Researcher: The target is a Flavobacterium toxin of the RelE/ParE family, from a type II toxin-antitoxin system.

Target sequence: MARRLIWSVESRNSRKNIFDYWNNRNKSKVYSRKQNLLFNTNLKIVVQLPELGKPTFRKDSKFIIISHFEIIYKITPDEIVVLDIWDTRQKPQDFPIK

Starting nanobody: QVQLQESGGGLVQAGGSLRLSCAASGTIFSINTAGWYRQAPGKERELVASIFRSGLTDYADSVKGRFTISRDNAKNTVYLQMNSLKPEDTAVYYCAVYVNLDDDPSSLTEYWGQGTQVTVSS

Where does it sit?

Modeller: Its CDRs cover the target's Lys54–Arg58 loop and strand residues including Phe63, Glu70, Ile72, Asp84 and Trp86. Numbering runs sequentially along each chain. All structures and binding effects here are computed, not measured.

Researcher: Thr57→Pro in the nanobody: keep or toss, binding-wise?

Modeller: Keep; predicted binding improves, making this the baseline. This CDR2 threonine only grazes the target's Arg58, and proline makes no lasting contact. It may instead shape the backbone, since the binder's Phe52 trades the target's Phe63 for Thr56, Ser61 and Leu83.

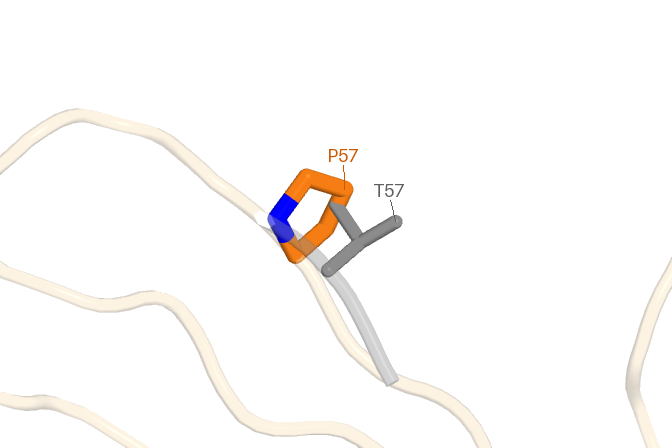
Thr57→Pro, with the old side chain gray and the new orange; target residues, blue in close-ups, are too distant to appear. Each close-up shows one of several predicted models, with close polar atoms joined by dashes; some don't hold up in repeat predictions, and the text doesn't count them.

Researcher: What does Asn32→Arg/Ser54→Gly/Ser106→Thr do to the strength of the complex?

Modeller: Weakens it greatly, as modelled. In CDR1, Arg32 turns a hydrogen bond with the target's Glu70 into a salt bridge. In CDR2, Gly54 exchanges the target's Asp84 and Trp86 for a backbone hydrogen bond to Lys98. CDR3's Thr106 hardly reaches the target. These contacts don't explain the drop.

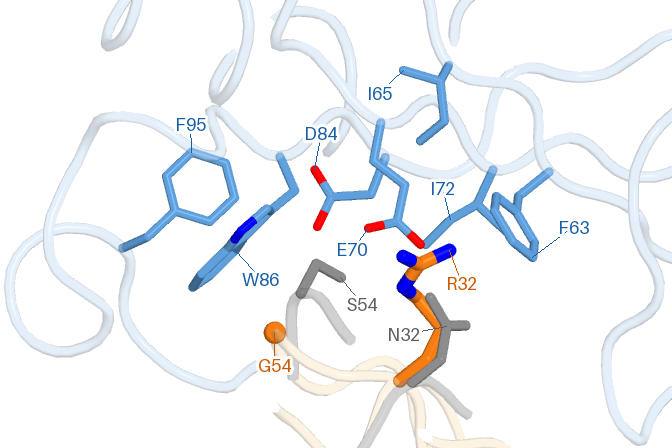
Asn32→Arg and Ser54→Gly with target Phe63, Glu70, Asp84 and Trp86.

Researcher: Would Thr33→Glu be a step backward for this binder?

Modeller: No, more like standing still in the predictions, so it isn't kept. This CDR1 position stays against the target's Thr56 and Phe57, and glutamate adds a hydrogen bond to Phe57's backbone. But the pose shifts and the binder's Asn32 leaves the target's Phe63, perhaps offsetting that gain.

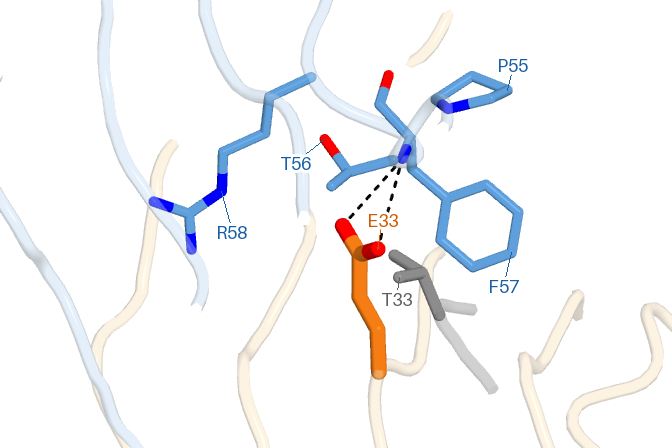
Thr33→Glu beside target Thr56 and Phe57.

Researcher: If the Ser54→Gly/Leu56→Ile/Val97→Pro variant were made, would it lose grip on the target?

Modeller: Yes, its predicted grip would loosen drastically, with no reliable placement. In the baseline, Ser54 hydrogen-bonds to the target's Asp84, and Leu56 rests against its Glu10, Leu83 and Asp84. Proline at 97 might distort the base of CDR3, but no substitution is isolated.

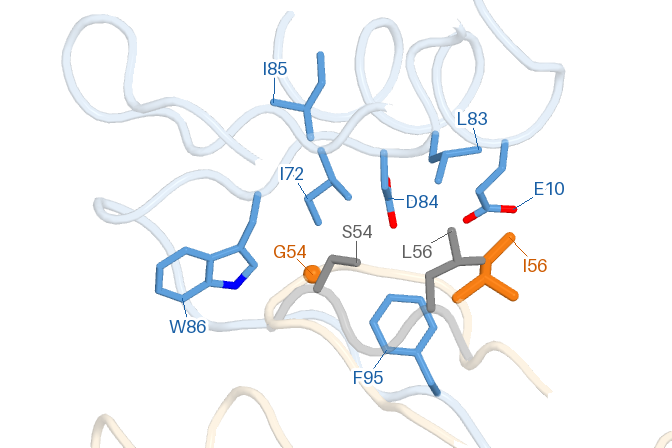
Ser54→Gly and Leu56→Ile, overlaid on the earlier pose, near target Glu10, Leu83 and Asp84.

Researcher: Is binding to the target diminished in the Asn32→Arg/Thr33→Glu/Ser54→Gly variant?

Modeller: No; predicted binding is enhanced, and this becomes the baseline. Arg32 pairs with the target's Glu70 and hydrogen-bonds to Pro55's backbone, while Glu33 and Gly54 bond to the backbones of the target's Phe57 and Lys98. The binder's Ser50 and Leu56 gain backbone hydrogen bonds with target Arg58. Glu33 alone was neutral, and the other two fared badly alongside Thr106, so the benefit seems to depend on the combination.

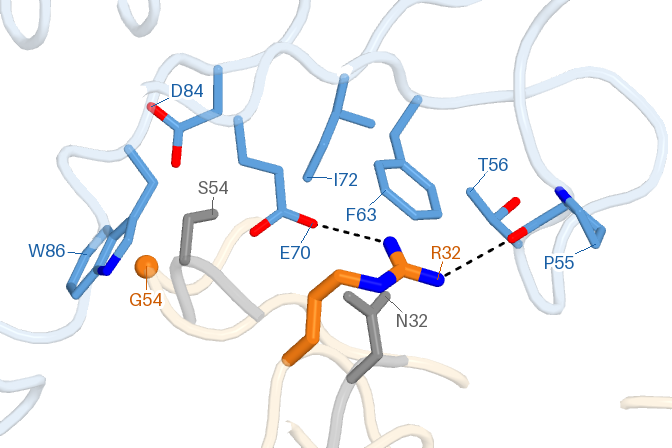
Asn32→Arg and Ser54→Gly with target Pro55, Phe63, Glu70 and Asp84.

Researcher: Ser50→Tyr: keep or toss?

Modeller: Toss; computed binding worsens sharply, and no dependable pose emerges. This small CDR2 serine hydrogen-bonds with the target's Arg58, and an aromatic ring probably cannot fit there.

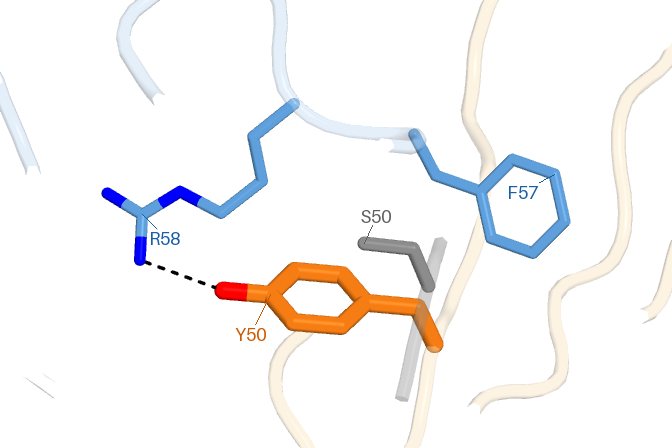
Ser50→Tyr beside target Phe57 and Arg58.

Researcher: What does Gly54→Tyr/Val97→Thr do to the complex?

Modeller: Weakens it, by prediction. Tyr54 leans on the target's Trp86 but gives up the backbone bond to Lys98, and the binder's Arg32 loses its bond to target Pro55. Position 97 only brushes the target's Phe57 either way, though it could matter to the fold.

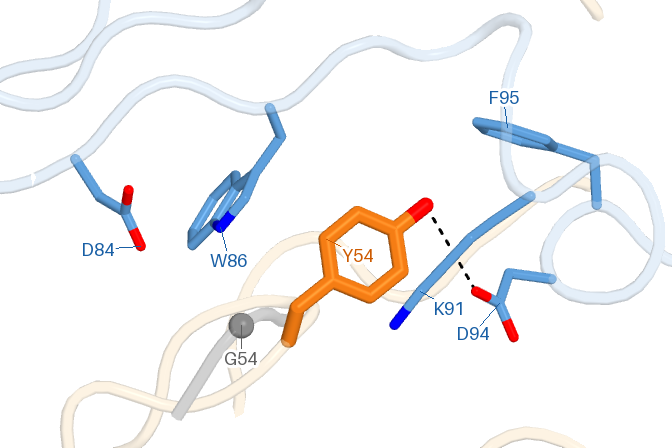
Gly54→Tyr near target Asp84, Trp86 and Phe95.

Researcher: Would Gly54→Pro/Tyr98→Phe be a step backward?

Modeller: Yes, modelled binding worsens greatly. CDR3's Phe98 retains the target's Thr56 and Phe57 and adds Pro55, but Pro54 has no stable partner. The pose shifts, breaking the bonds from the binder's Ser50 to target Arg58. Proline's rigidity may distort this turn, though both substitutions could contribute.

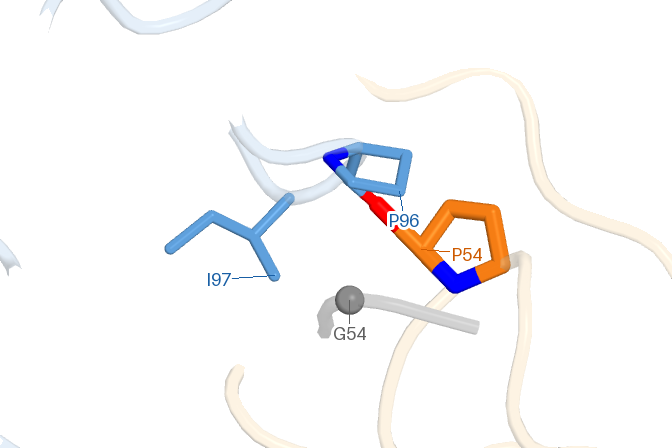
Gly54→Pro, with the old binder overlaid on the new pose, near target Pro96 and Ile97.

Researcher: Would a Glu33→Asp variant lose grip?

Modeller: Yes, its grip is expected to loosen. Aspartate still bonds to the backbone of the target's Phe57 but no longer touches Thr56, and the binder's Ser50 and Leu56 lose their bonds to target Arg58. With charge unchanged, glutamate's extra reach appears to matter.

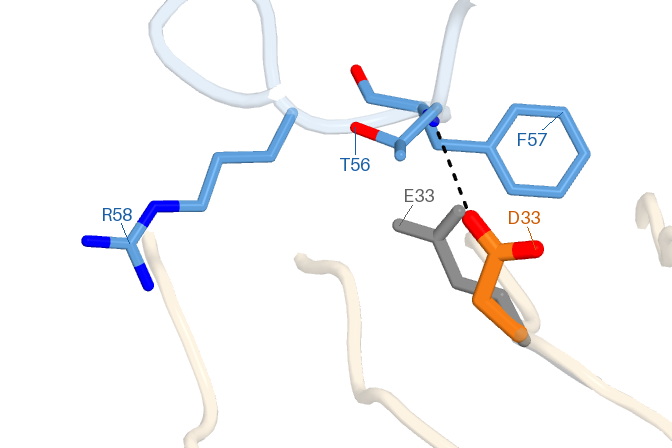
Glu33→Asp beside target Thr56, Phe57 and Arg58.

Researcher: Is binding diminished with Gly54→Ser/Pro105→Ile?

Modeller: Yes, diminished in the prediction. Ser54 regains the target's Asp84 and Trp86 at the expense of Lys98. In CDR3, Ile105 keeps proline's target partners, Ile65 and Thr88, and adds His68. Losing glycine's flexibility or proline's stiffness might outweigh the added contacts.

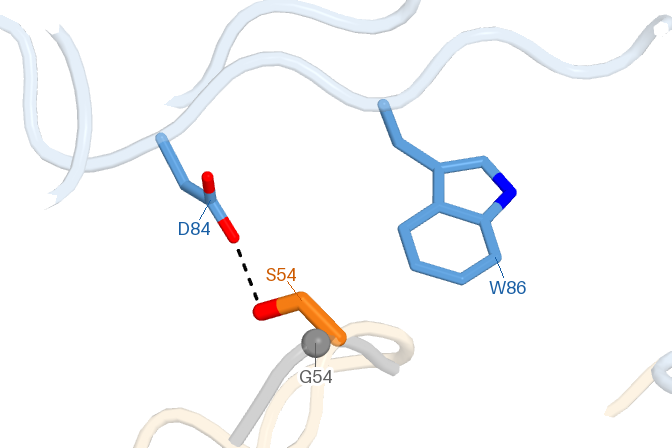
Gly54→Ser beside target Asp84 and Trp86.

Researcher: Glu33→Trp: keep or toss?

Modeller: Toss; predicted binding is far worse, with no trustworthy placement. Tryptophan is probably too bulky beside the target's Thr56 and Phe57, and it cannot accept a backbone hydrogen bond as glutamate's carboxylate does.

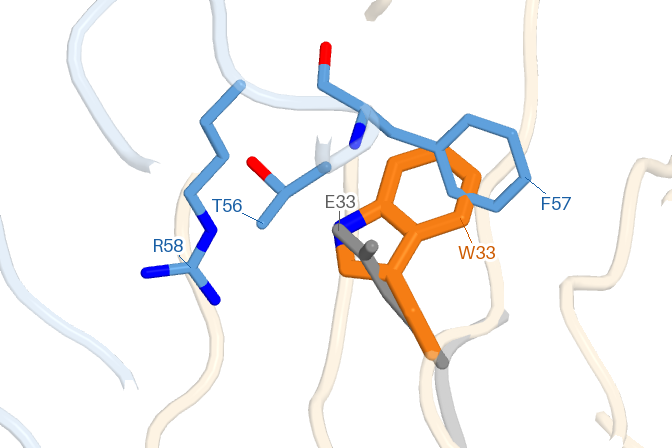
Glu33→Trp, overlaid on the earlier pose, beside target Thr56, Phe57 and Arg58.

Researcher: What does Pro57→Phe do to the strength of the complex?

Modeller: Weakens it severely, as computed. Both side chains merely skim the target's Arg58. The binder's Asp58 gains a salt bridge to that arginine, but Ser50 loses its hydrogen bonds to it. With threonine also trailing proline, backbone shape looks like this position's job.

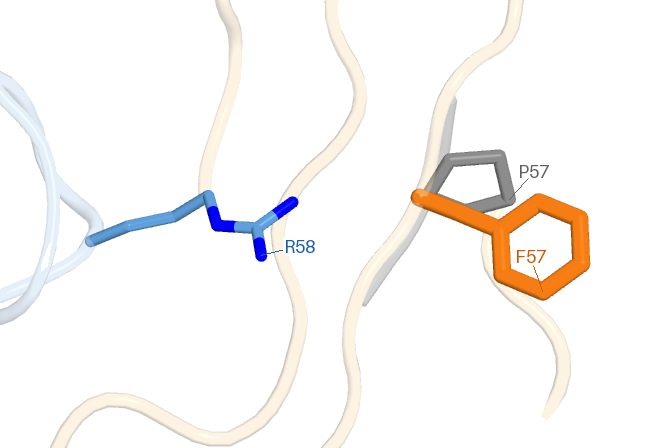
Pro57→Phe near target Arg58.

Researcher: Would Arg32→Met/Ile51→Tyr/Val97→Ile set the binder back?

Modeller: Yes, predicted binding worsens. Uncharged Met32 keeps the target's Phe63 but forfeits the Glu70 salt bridge and the Pro55 bond. Binder positions 51 and 97 stay marginal to the interface, and the pose shifts. The missing charge is a plausible cause, but isn't isolated.

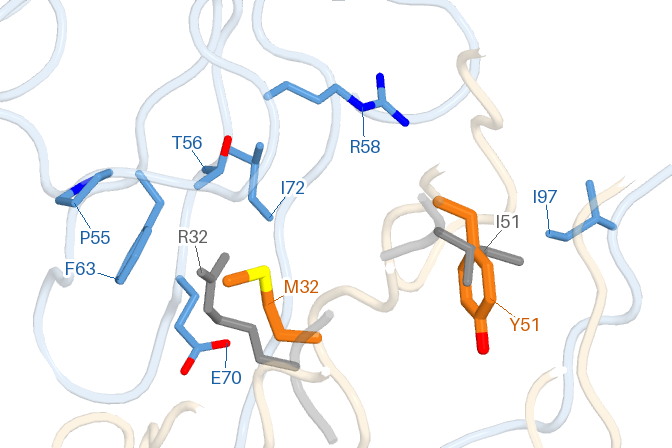
Arg32→Met and Ile51→Tyr with target Pro55, Arg58, Phe63 and Glu70.

Researcher: Would a Phe52→Ile variant lose grip?

Modeller: Yes, its modelled grip would loosen. This CDR2 ring spans the target's Thr56, Arg58 and Ile72. Isoleucine keeps Ile72 and picks up Trp86 but lets go of the loop, and the binder's Gly54 loses its bond to target Lys98. A flat ring seems to fill this space better.

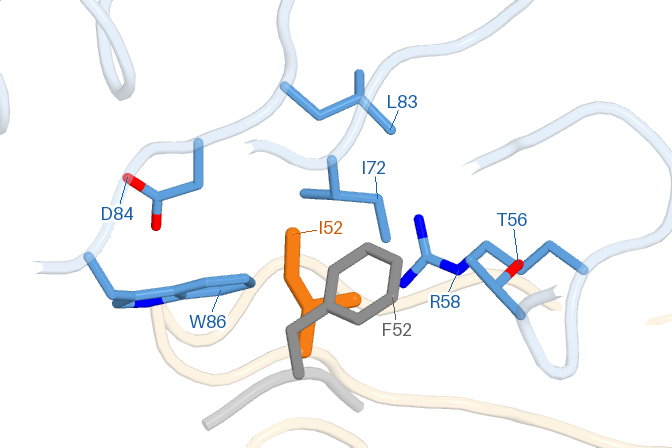
Phe52→Ile among target Thr56, Arg58, Ile72 and Trp86.

Researcher: Is binding diminished with Glu33→Asp/Gly54→Ser?

Modeller: Yes, it is predicted to fall. Asp33 again misses the target's Thr56, and the binder's Ser50 again releases target Arg58. Ser54 only grazes the target's Asp84 and loses Lys98, so restoring serine doesn't rescue aspartate.

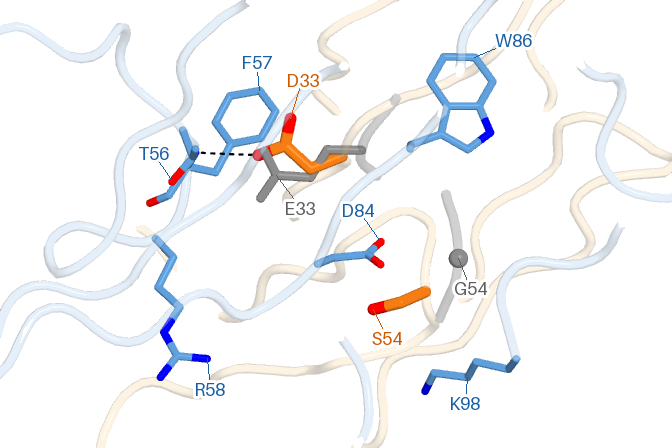
Glu33→Asp and Gly54→Ser with target Thr56, Phe57, Asp84 and Lys98.

Researcher: Phe52→Tyr/Tyr98→Glu/Asp103→Pro: keep or toss?

Modeller: Either. Predicted binding is about the same, so the baseline stands. Tyr52 preserves the ring's contacts and adds a hydrogen bond to the target's Thr56. Glu98 loses close contact with the target's Thr56 and Phe57, and CDR3 position 103 has no regular partner either way. A gain and a loss may be cancelling.

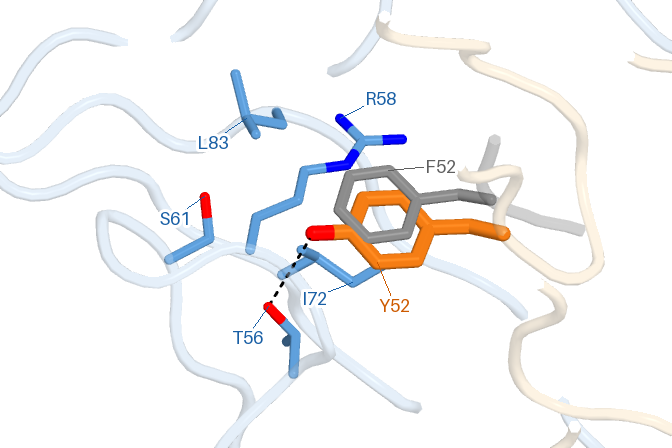
Phe52→Tyr among target Thr56, Arg58 and Ile72.

Researcher: What does Ala34→Gly/Phe52→Met/Gly55→Met do to the complex?

Modeller: Weakens it greatly, in the prediction. Met52 keeps phenylalanine's partners, Met55 reaches the target's Leu83, and position 34 remains peripheral. Yet the binder's Arg32 and Ser50 lose backbone bonds with target Pro55 and Arg58. Exchanging glycines may disturb the loops, but the cause can't be singled out.

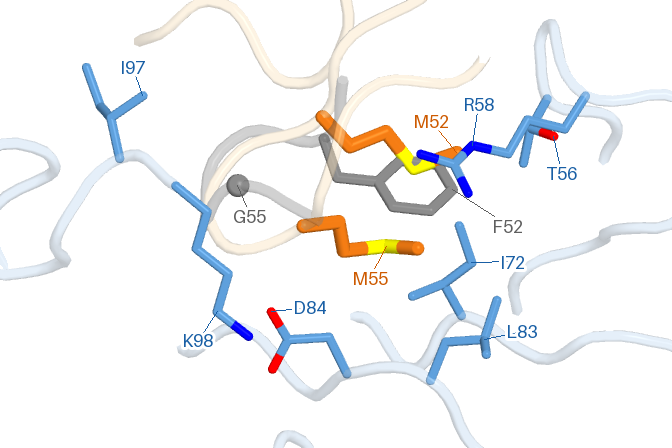
Phe52→Met and Gly55→Met with target Thr56, Arg58, Ile72 and Leu83.

Researcher: Would Tyr98→Leu/Leu108→Ser be a step backward?

Modeller: No, a predicted step forward, and both are kept. These smaller CDR3 residues hold the same target partners: Thr56 and Phe57 for Leu98, Phe63 for Ser108. The binder's Ser106 gains a backbone hydrogen bond with target Lys54, while Arg32 loses its bond to target Pro55. Less bulk may let CDR3 settle, though neither substitution can be credited alone.

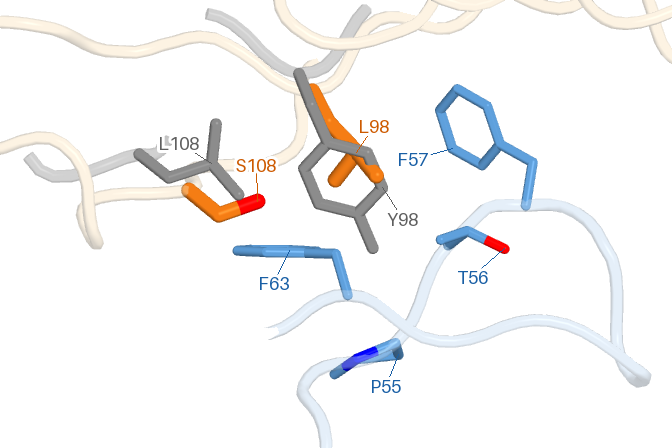
Tyr98→Leu and Leu108→Ser beside target Thr56, Phe57 and Phe63.

Researcher: Which design comes out best overall?

Modeller: The one carrying Asn32→Arg/Thr33→Glu/Ser54→Gly/Thr57→Pro/Tyr98→Leu/Leu108→Ser. It is predicted to bind far better than the start, with a confidently modelled interface.

Final sequence: QVQLQESGGGLVQAGGSLRLSCAASGTIFSIREAGWYRQAPGKERELVASIFRGGLPDYADSVKGRFTISRDNAKNTVYLQMNSLKPEDTAVYYCAVLVNLDDDPSSSTEYWGQGTQVTVSS

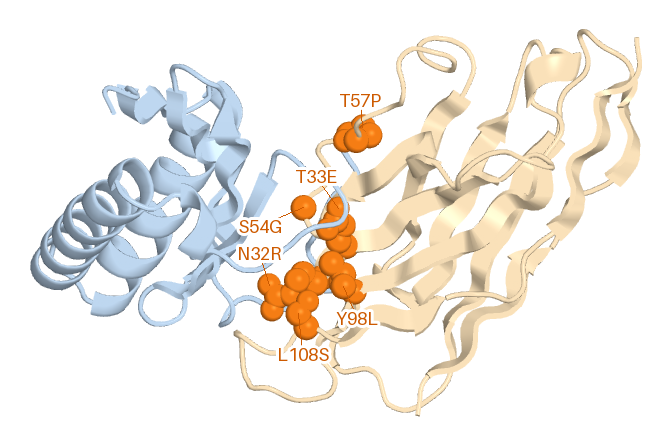
The final complex, target pale blue and binder pale orange, with side chains changed from the start as orange spheres.

Researcher: What does this target want from a binder?

Modeller: The predictions favor a close fit around its Thr56–Arg58 loop. The binder's Tyr37, Leu47, Ala96 and Leu98 surround the target's Phe57, while a glutamate at binder position 33 bonds to its backbone. A small serine at 50 and the leucine at 56 hold the target's Arg58. An aromatic ring at 52 links that loop to the target's Ile72, and arginines at 32 and 53 meet its Glu70.

They also favor proline at binder position 57, glycine at 54 when accompanied by Arg32 and Glu33, and the smaller Leu98 and Ser108 together. They disfavor bulky rings at 33, 50 and 57, shortening Glu33 to aspartate, and isoleucine at 52. Above all, avoid disturbing the hydrogen bonds between the binder's Ser50 and the target's Arg58, whose loss repeatedly accompanies weaker predicted binding.